# Mutating a minibinder against ribosomal RNA methyltransferase G

The target is ribosomal RNA small subunit methyltransferase G from a Gammaproteobacteria bacterium, an enzyme that methylates 16S rRNA.

Target sequence: MGRENNKGNKKSANFDRDSIRVQLEQSLDALPVPEHISVAALAAALTNYLAELHKWNHAYNLTAVRDPGEMVTRHIYDSLTAAPFVSRARVSGKHVADVGTGAGLPGIPLALCFPDTRFMLIDTNGKKTRFVQHVATHLQLNNVDVLQTRVEEFTPEQPFDVVFCRAFTSLAAFAAGCSQLVAPDGCLIAMKGKYPADEVAALAGSGWTVSQSSEVQVPGLEGERHILELRRV

The binder is a 77-residue miniprotein.

Starting sequence: PRILRVQAGVEPEERRGRMLLDVFMVVEYEDDEGDEEVLAANVYIDPDRDDVEAARRRVRRAIERALAEVGLTLEDL

Predicted complex (target, then binder):
Amino acid sequence: MGRENNKGNKKSANFDRDSIRVQLEQSLDALPVPEHISVAALAAALTNYLAELHKWNHAYNLTAVRDPGEMVTRHIYDSLTAAPFVSRARVSGKHVADVGTGAGLPGIPLALCFPDTRFMLIDTNGKKTRFVQHVATHLQLNNVDVLQTRVEEFTPEQPFDVVFCRAFTSLAAFAAGCSQLVAPDGCLIAMKGKYPADEVAALAGSGWTVSQSSEVQVPGLEGERHILELRRV
Amino acid sequence: PRILRVQAGVEPEERRGRMLLDVFMVVEYEDDEGDEEVLAANVYIDPDRDDVEAARRRVRRAIERALAEVGLTLEDL
Repeated sequence: MGRENNKGNKKSANFDRDSIRVQLEQSLDALPVPEHISVAALAAALTNYLAELHKWNHAYNLTAVRDPGEMVTRHIYDSLTAAPFVSRARVSGKHVADVGTGAGLPGIPLALCFPDTRFMLIDTNGKKTRFVQHVATHLQLNNVDVLQTRVEEFTPEQPFDVVFCRAFTSLAAFAAGCSQLVAPDGCLIAMKGKYPADEVAALAGSGWTVSQSSEVQVPGLEGERHILELRRV
Repeated sequence: PRILRVQAGVEPEERRGRMLLDVFMVVEYEDDEGDEEVLAANVYIDPDRDDVEAARRRVRRAIERALAEVGLTLEDL
């Protein structure tokens, strides 16, 4: 026999859609999302995404963040701090890759902000890509494609203008592993906690350099966050 | 519980340097309290090493066990 109160003692927080939508609306204005995007519409779409993540996370363990309110800060707001780097890279093509997308982060939040930009969300893990494909279908995201592959084995027909990746431990490894994905005028975007001075110095001689770095503030999250743009020298 | 959607298939997946087959099932369902939930089963088969009949039994058992955890049976699919 299981424990009598097992369900109550071990359950994740229930998903309260209205509470999450209100929380999103409170801080989305402070995030650097495109001006033409309705805050209410974006909050509704992000709420739908988080509802699916919460539901599937019980079966697939897609993220260690179990609480929906923490998903807003640790996943959504954190992802959206990168929106200006998609905006600034608006060259012909408007083609973005999210390598090691996991549960679709930062790719899905960014794709919601940039419906005219094409996103490819890449992961090696079948559970992750199955979930992300489900989200793309469920939210009717016409600008999202999902690919299960090792990035080192992938050569796109059209290279990307912006590449996000969280799968590498250093900037040099990121540049070496993803350089074949990046258009001549494109960039790599690294999202880091502390400014990685040693990693930046290690780029010397690699053919890549940090063209911009920004310290960003994630609403509701303590600690440093830095976003670094890497370009070919 | 009421089944809303079932997805099942076989996909290749590399694990520890070997190419395996991920035999998977995902069921979206409404539980007895009216809440939407997801259950899943994944069985990794080595097509070069595993006995076919043992693999079939392993897959069936994993699916039956996953379904039973939420009060479903193979007949419900």

The site on the target includes a helical stretch bearing K55, W56, A59 and Y60, another bearing K127, R130 and H134, and the loop residue R150. Three binder strands face this mixture of aromatic and basic side chains.

All structures and mutational effects here are inferred by computation, not measured. Each mutant is made from, and compared with, the best design so far, called the parent.

## 1. E28R and L39I

Binder E28, on strand 2, lies near the like charge of target E52, while L39, on strand 3, grazes target A59. With these two mutations, predicted binding gets worse. R28 packs against target H134 and I39 remains peripheral, but binder E36 loses its salt bridge to target K55, and binder V38 leaves target A59. These losses may outweigh any relief of repulsion.

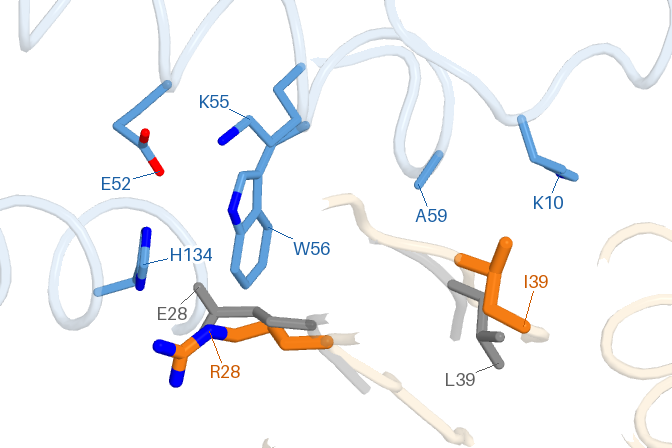
E28R and L39I near target E52, W56, A59 and H134, with old side chains gray, new ones orange and target residues blue. These views use one predicted model apiece and draw its polar contacts as dashes; the description keeps to bonds found in a majority of the models.

## 2. D22Q and A40L

Binder D22, on strand 2, forms a salt bridge with target R130, and A40, on strand 3, packs against target Y60. The mutant is predicted to bind far worse. No reliable pose emerges. Lost charge, added bulk or both could be responsible.

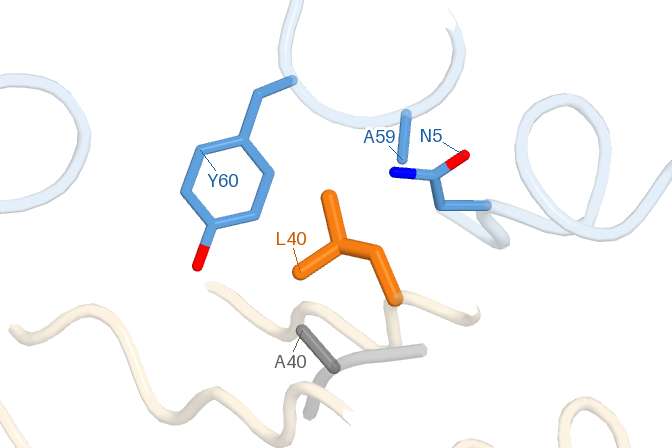
A40L with target N5, A59 and Y60.

## 3. V26Q

Binder V26, on strand 2, rests against target W56 and Y60. In terms of predicted binding, V26Q is inferior to the parent. Glutamine keeps both contacts and hydrogen-bonds to target Y60 and R130, but the salt bridge from binder D22 disappears. The new bonds probably fail to repay that loss and the cost of placing an amide against aromatic rings.

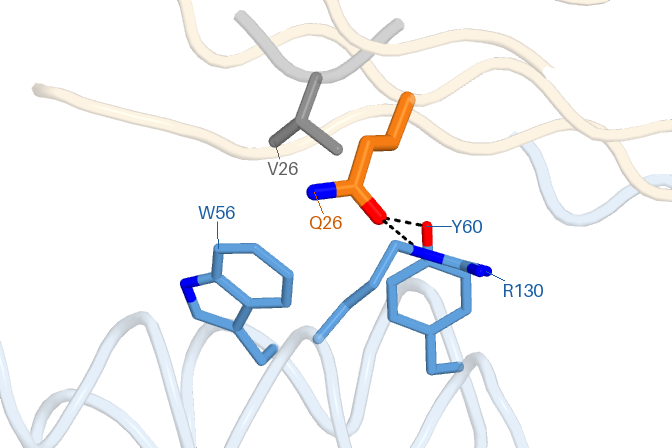
V26Q with target W56, Y60 and R130.

## 4. A40Q

This mutation alone replaces the binder methyl group that meets target Y60. It seems to hurt predicted binding severely. Q40 packs against target A59 and Y60 and makes hydrogen bonds with target K7 and N9, while binder N42 loses contact with target K127. The longer side chain may keep the strand from seating properly.

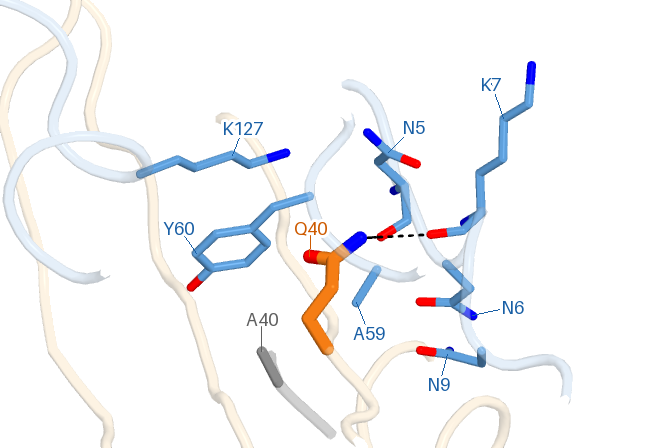
A40Q with target K7, N9, A59, Y60 and K127.

## 5. E28I and E33N

Binder E28 neighbors target E52, and E33, in a loop, pairs with target K11. Carrying E28I and E33N, the binder is predicted to be weaker than the parent. I28 packs against target W56, but N33 hardly reaches K11. Binder E36 now lies near target E52, and binder V38 leaves target A59, so the gain in packing may be offset by a lost salt bridge and a new repulsion.

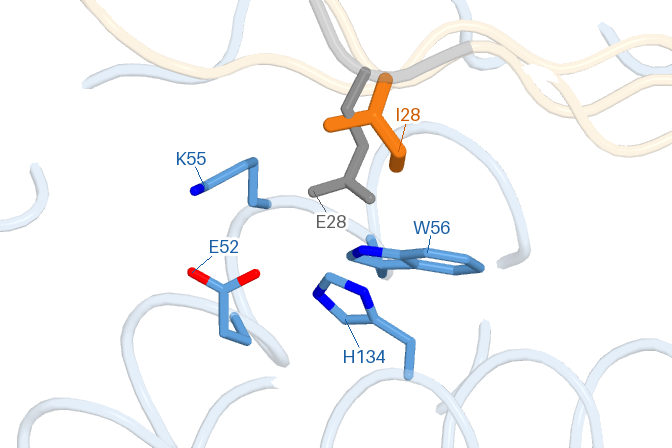
E28I with target E52, K55, W56 and H134.

## 6. E28D and E33F

The same binder glutamates, near target E52 and K11 respectively, become aspartate and phenylalanine. Here predicted binding gets much worse. The complex has no dependable pose. Aspartate retains the charge at 28 and phenylalanine cannot form a salt bridge at 33, but their effects cannot be separated.

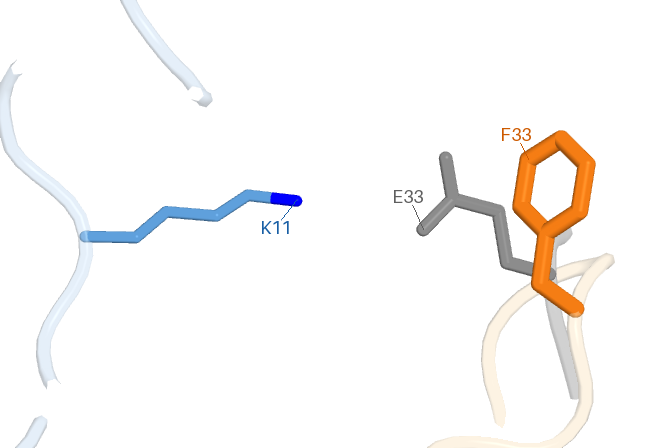
E33F beside target K11, with the mutant laid onto the parent's pose.

## 7. E36V

Binder E36, on strand 3, forms a salt bridge with target K55. E36V makes the binder a far poorer partner in the prediction. Valine only brushes K55, the pose shifts, and binder E33 and V38 lose their contacts with target K11 and A59. The salt bridge plausibly helps position this end of the sheet.

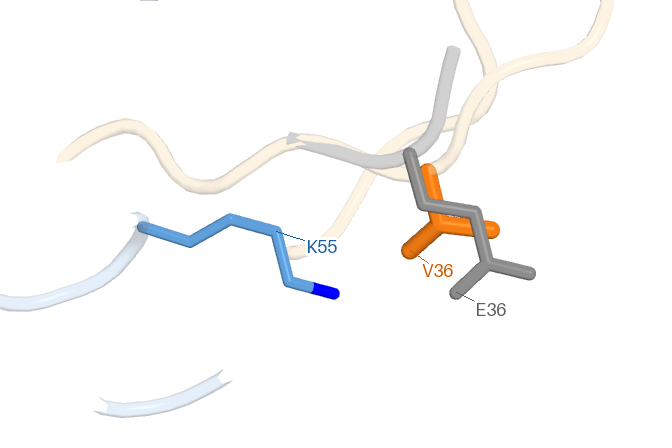
E36V with target K55.

## 8. F24Y and E28L

On binder strand 2, F24 packs against target R130 and E28 sits near target E52. For binding the target, this mutant is expected to be inferior to the parent. Y24 still meets R130, and L28 packs against target W56. The contacts do not explain the decline, and neither mutation can be singled out.

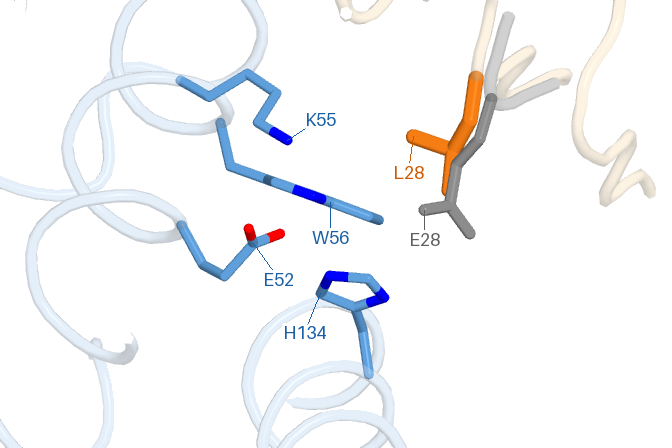
E28L with target E52, K55, W56 and H134.

## 9. A40E

Binder A40, against target Y60, now becomes an acid. The mutation appears very harmful to predicted binding. No convincing pose is found, despite the nearby positive charges of target K127 and R130. As with glutamine, the side chain may simply be too large.

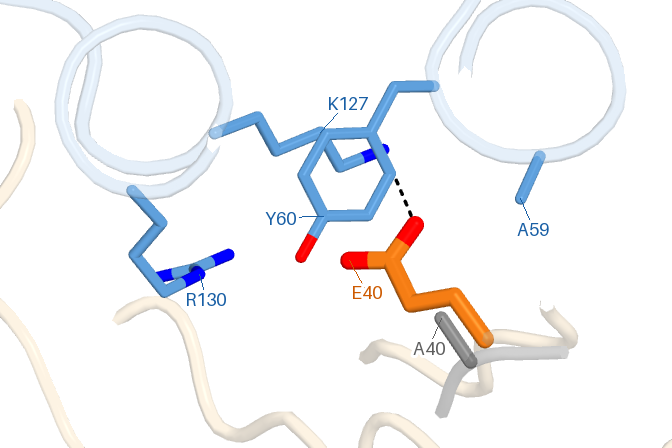
A40E with target A59, Y60, K127 and R130.

## 10. P12L

Binder P12, on strand 1, makes only glancing contact with target Q148. Carrying P12L, the binder is predicted to be about as strong as the parent. Leucine is equally peripheral, which may explain the tolerance. Binder E13 gains a hydrogen bond to the backbone of target G126, without evident benefit. The mutation is not kept.

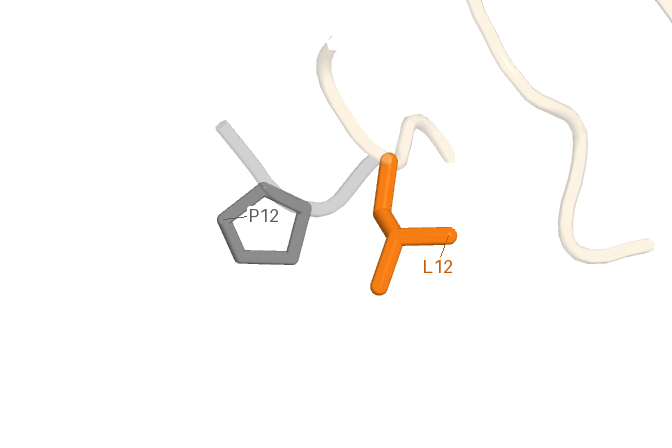
P12L, with no target residue close enough to draw.

## 11. E28Q and A40R

These mutations neutralize binder E28, near target E52, and enlarge A40, against target Y60. Predicted binding falls steeply. No trustworthy pose remains. E28Q may contribute, but the result fits the other mutants at 40, all of which exceed alanine in size.

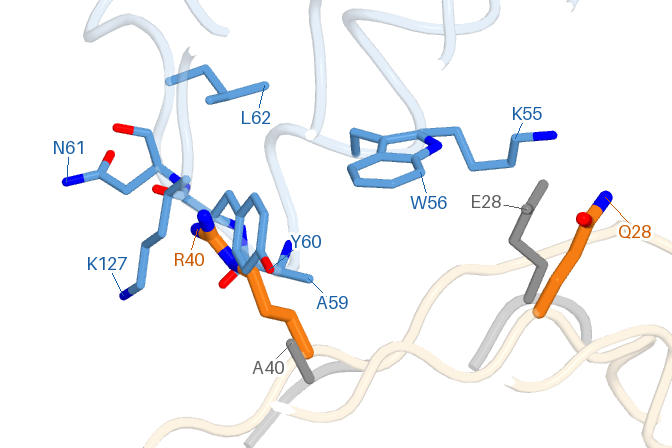
A40R and E28Q laid onto the parent's pose, with target K55, W56, A59, Y60 and K127.

## 12. E37Q and L39S

On binder strand 3, E37 and L39 lightly touch target K55 and A59, respectively. Together, the mutations improve predicted binding. Both new side chains remain marginal, but the pose shifts. Binder E13 hydrogen-bonds to the backbone of target G126, binder E14 approaches the like charge of target E153, and binder E33 loses its salt bridge to target K11.

The benefit may come from the overall seating, since the same E13 bond accompanies no gain with P12L. Neither mutation can take sole credit, and both pass into the new parent.

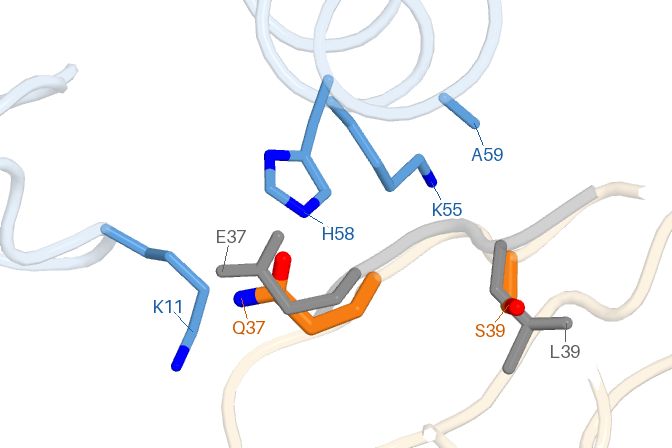
E37Q and L39S with target K11, K55, H58 and A59.

## 13. N42D

Binder N42, on strand 3, packs against target K127. In terms of predicted binding, N42D is superior to the parent. Aspartate keeps that contact, packs against and hydrogen-bonds to target Y60, and forms a salt bridge with target R130. It probably suits this basic patch because it adds negative charge with almost no change in size. N42D is carried forward.

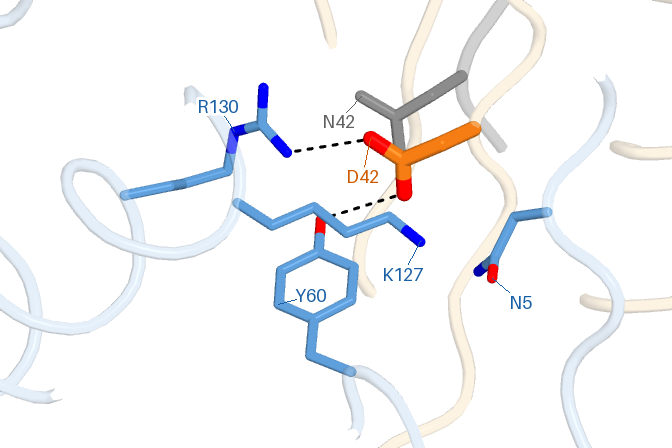
N42D with target Y60, K127 and R130.

## 14. R57E

R57, in the binder's helix, has no persistent contact with the target. Reversing its charge seems not to matter for predicted binding. E57 likewise finds no partner, suggesting that added negative charge needs suitable placement to help. The parent is unchanged.

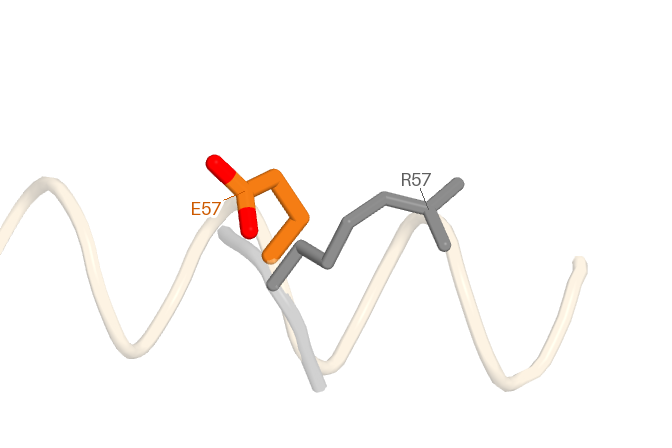
R57E, with no target residue within drawing range.

## 15. D48E

Binder D48 lies in a loop and makes no lasting target contact. With D48E, the binder is expected to perform much like the parent. Glutamate keeps the charge, and its extra length brings no steady contact. The mutation is set aside.

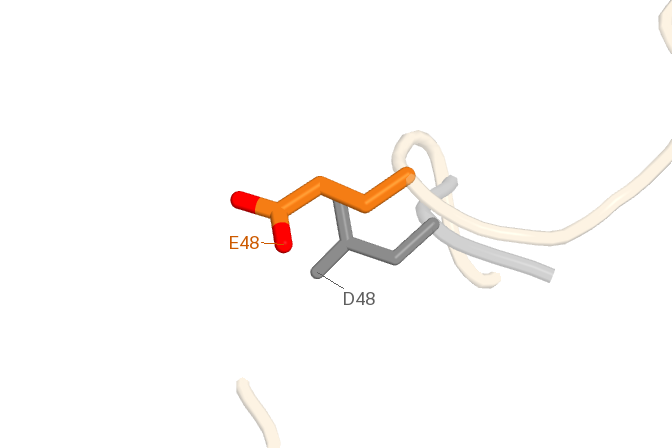
D48E, with no target residue near enough to show.

## 16. D22G

Binder D22 supplies one of the salt bridges to target R130. When it becomes glycine, predicted binding gets worse. G22 makes no stable target contact. The lost charge pair is the likely cause, although glycine also tends to destabilize strands. Binder D42 apparently does not make D22 redundant.

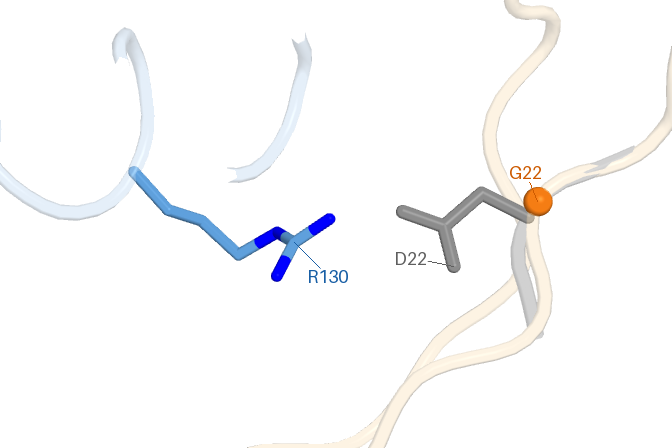
D22G with target R130.

## 17. V70A

V70, in the binder's helix, has no sustained contact with the target. V70A makes the binder bind better in the prediction. Alanine has no steady contact either, though binder E28 no longer lies near target E52. Alanine's greater helix propensity could help indirectly, but the contacts do not establish a cause. V70A joins the parent.

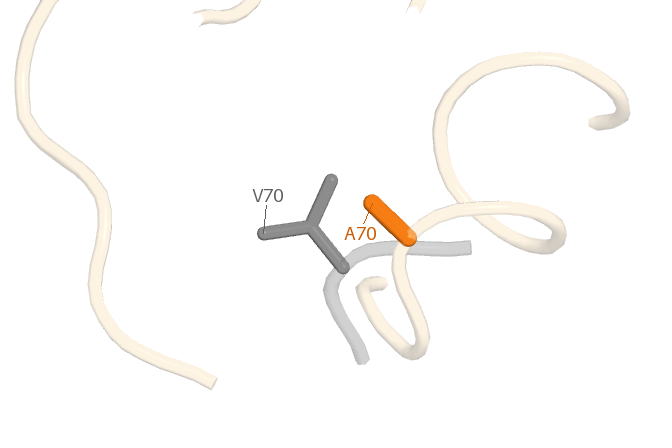
V70A, with no target residue close enough to draw.

## 18. E14D

Binder E14, on strand 1, pairs with target R150 and lies near target E153. For predicted binding, E14D is roughly on par with the parent. Aspartate packs against R150 and preserves both the salt bridge and the nearby repulsion, while binder E28 returns to the vicinity of target E52. Either acid seems adequate at 14, and the parent stands.

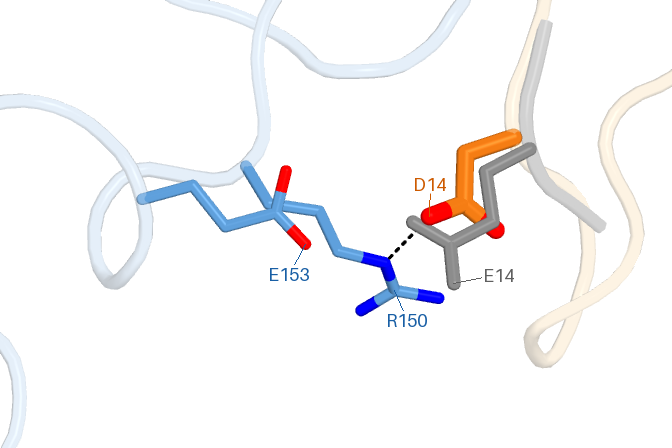
E14D with target R150 and E153.

## What the target wants from a binder

The best design is mutant 17, which carries E37Q, L39S, N42D and V70A. Its modelled interface is confident, and it is predicted to bind far better than the starting design.

Final sequence: PRILRVQAGVEPEERRGRMLLDVFMVVEYEDDEGDEQVSAADVYIDPDRDDVEAARRRVRRAIERALAEAGLTLEDL

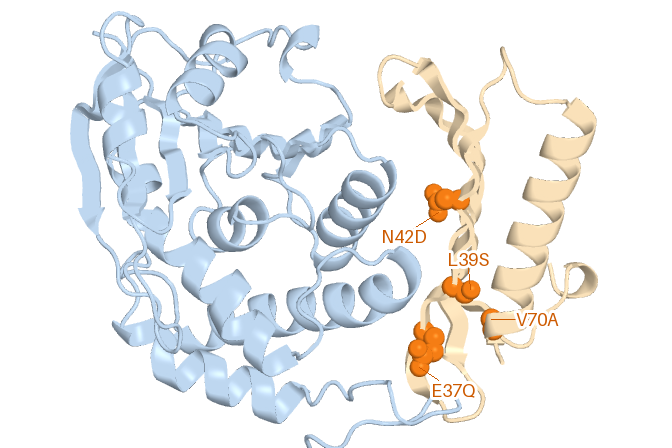
The final complex, with the target pale blue, the binder pale orange and side chains that differ from the start as orange spheres.

The predictions favor a compact nonpolar center. Binder V26, V38 and A40 cover target W56, A59 and Y60. Position 26 prefers valine to glutamine, and position 40 appears to need a small side chain.

Around this center, the predictions favor acids facing the target's basic residues. Binder E11, D22 and D42 pair with target R130, against which binder F24 also packs. Binder E36 pairs with target K55, and either acid at binder position 14 serves target R150. Binder E13 also meets target N125 and G126, and binder E69 meets target K7 and H58, although E11, E13 and E69 are untested by mutation.

The changes to avoid, according to the predictions, are enlarging binder position 40, putting a polar amide at 26, and removing the acid at 22 or 36. Replacing binder E28 looks attractive, yet every mutant that does so fares worse, always with a second mutation present. Extra contacts alone are a poor guide: the clearest predicted gain comes from an aspartate that fits the existing space and complements the target's charge.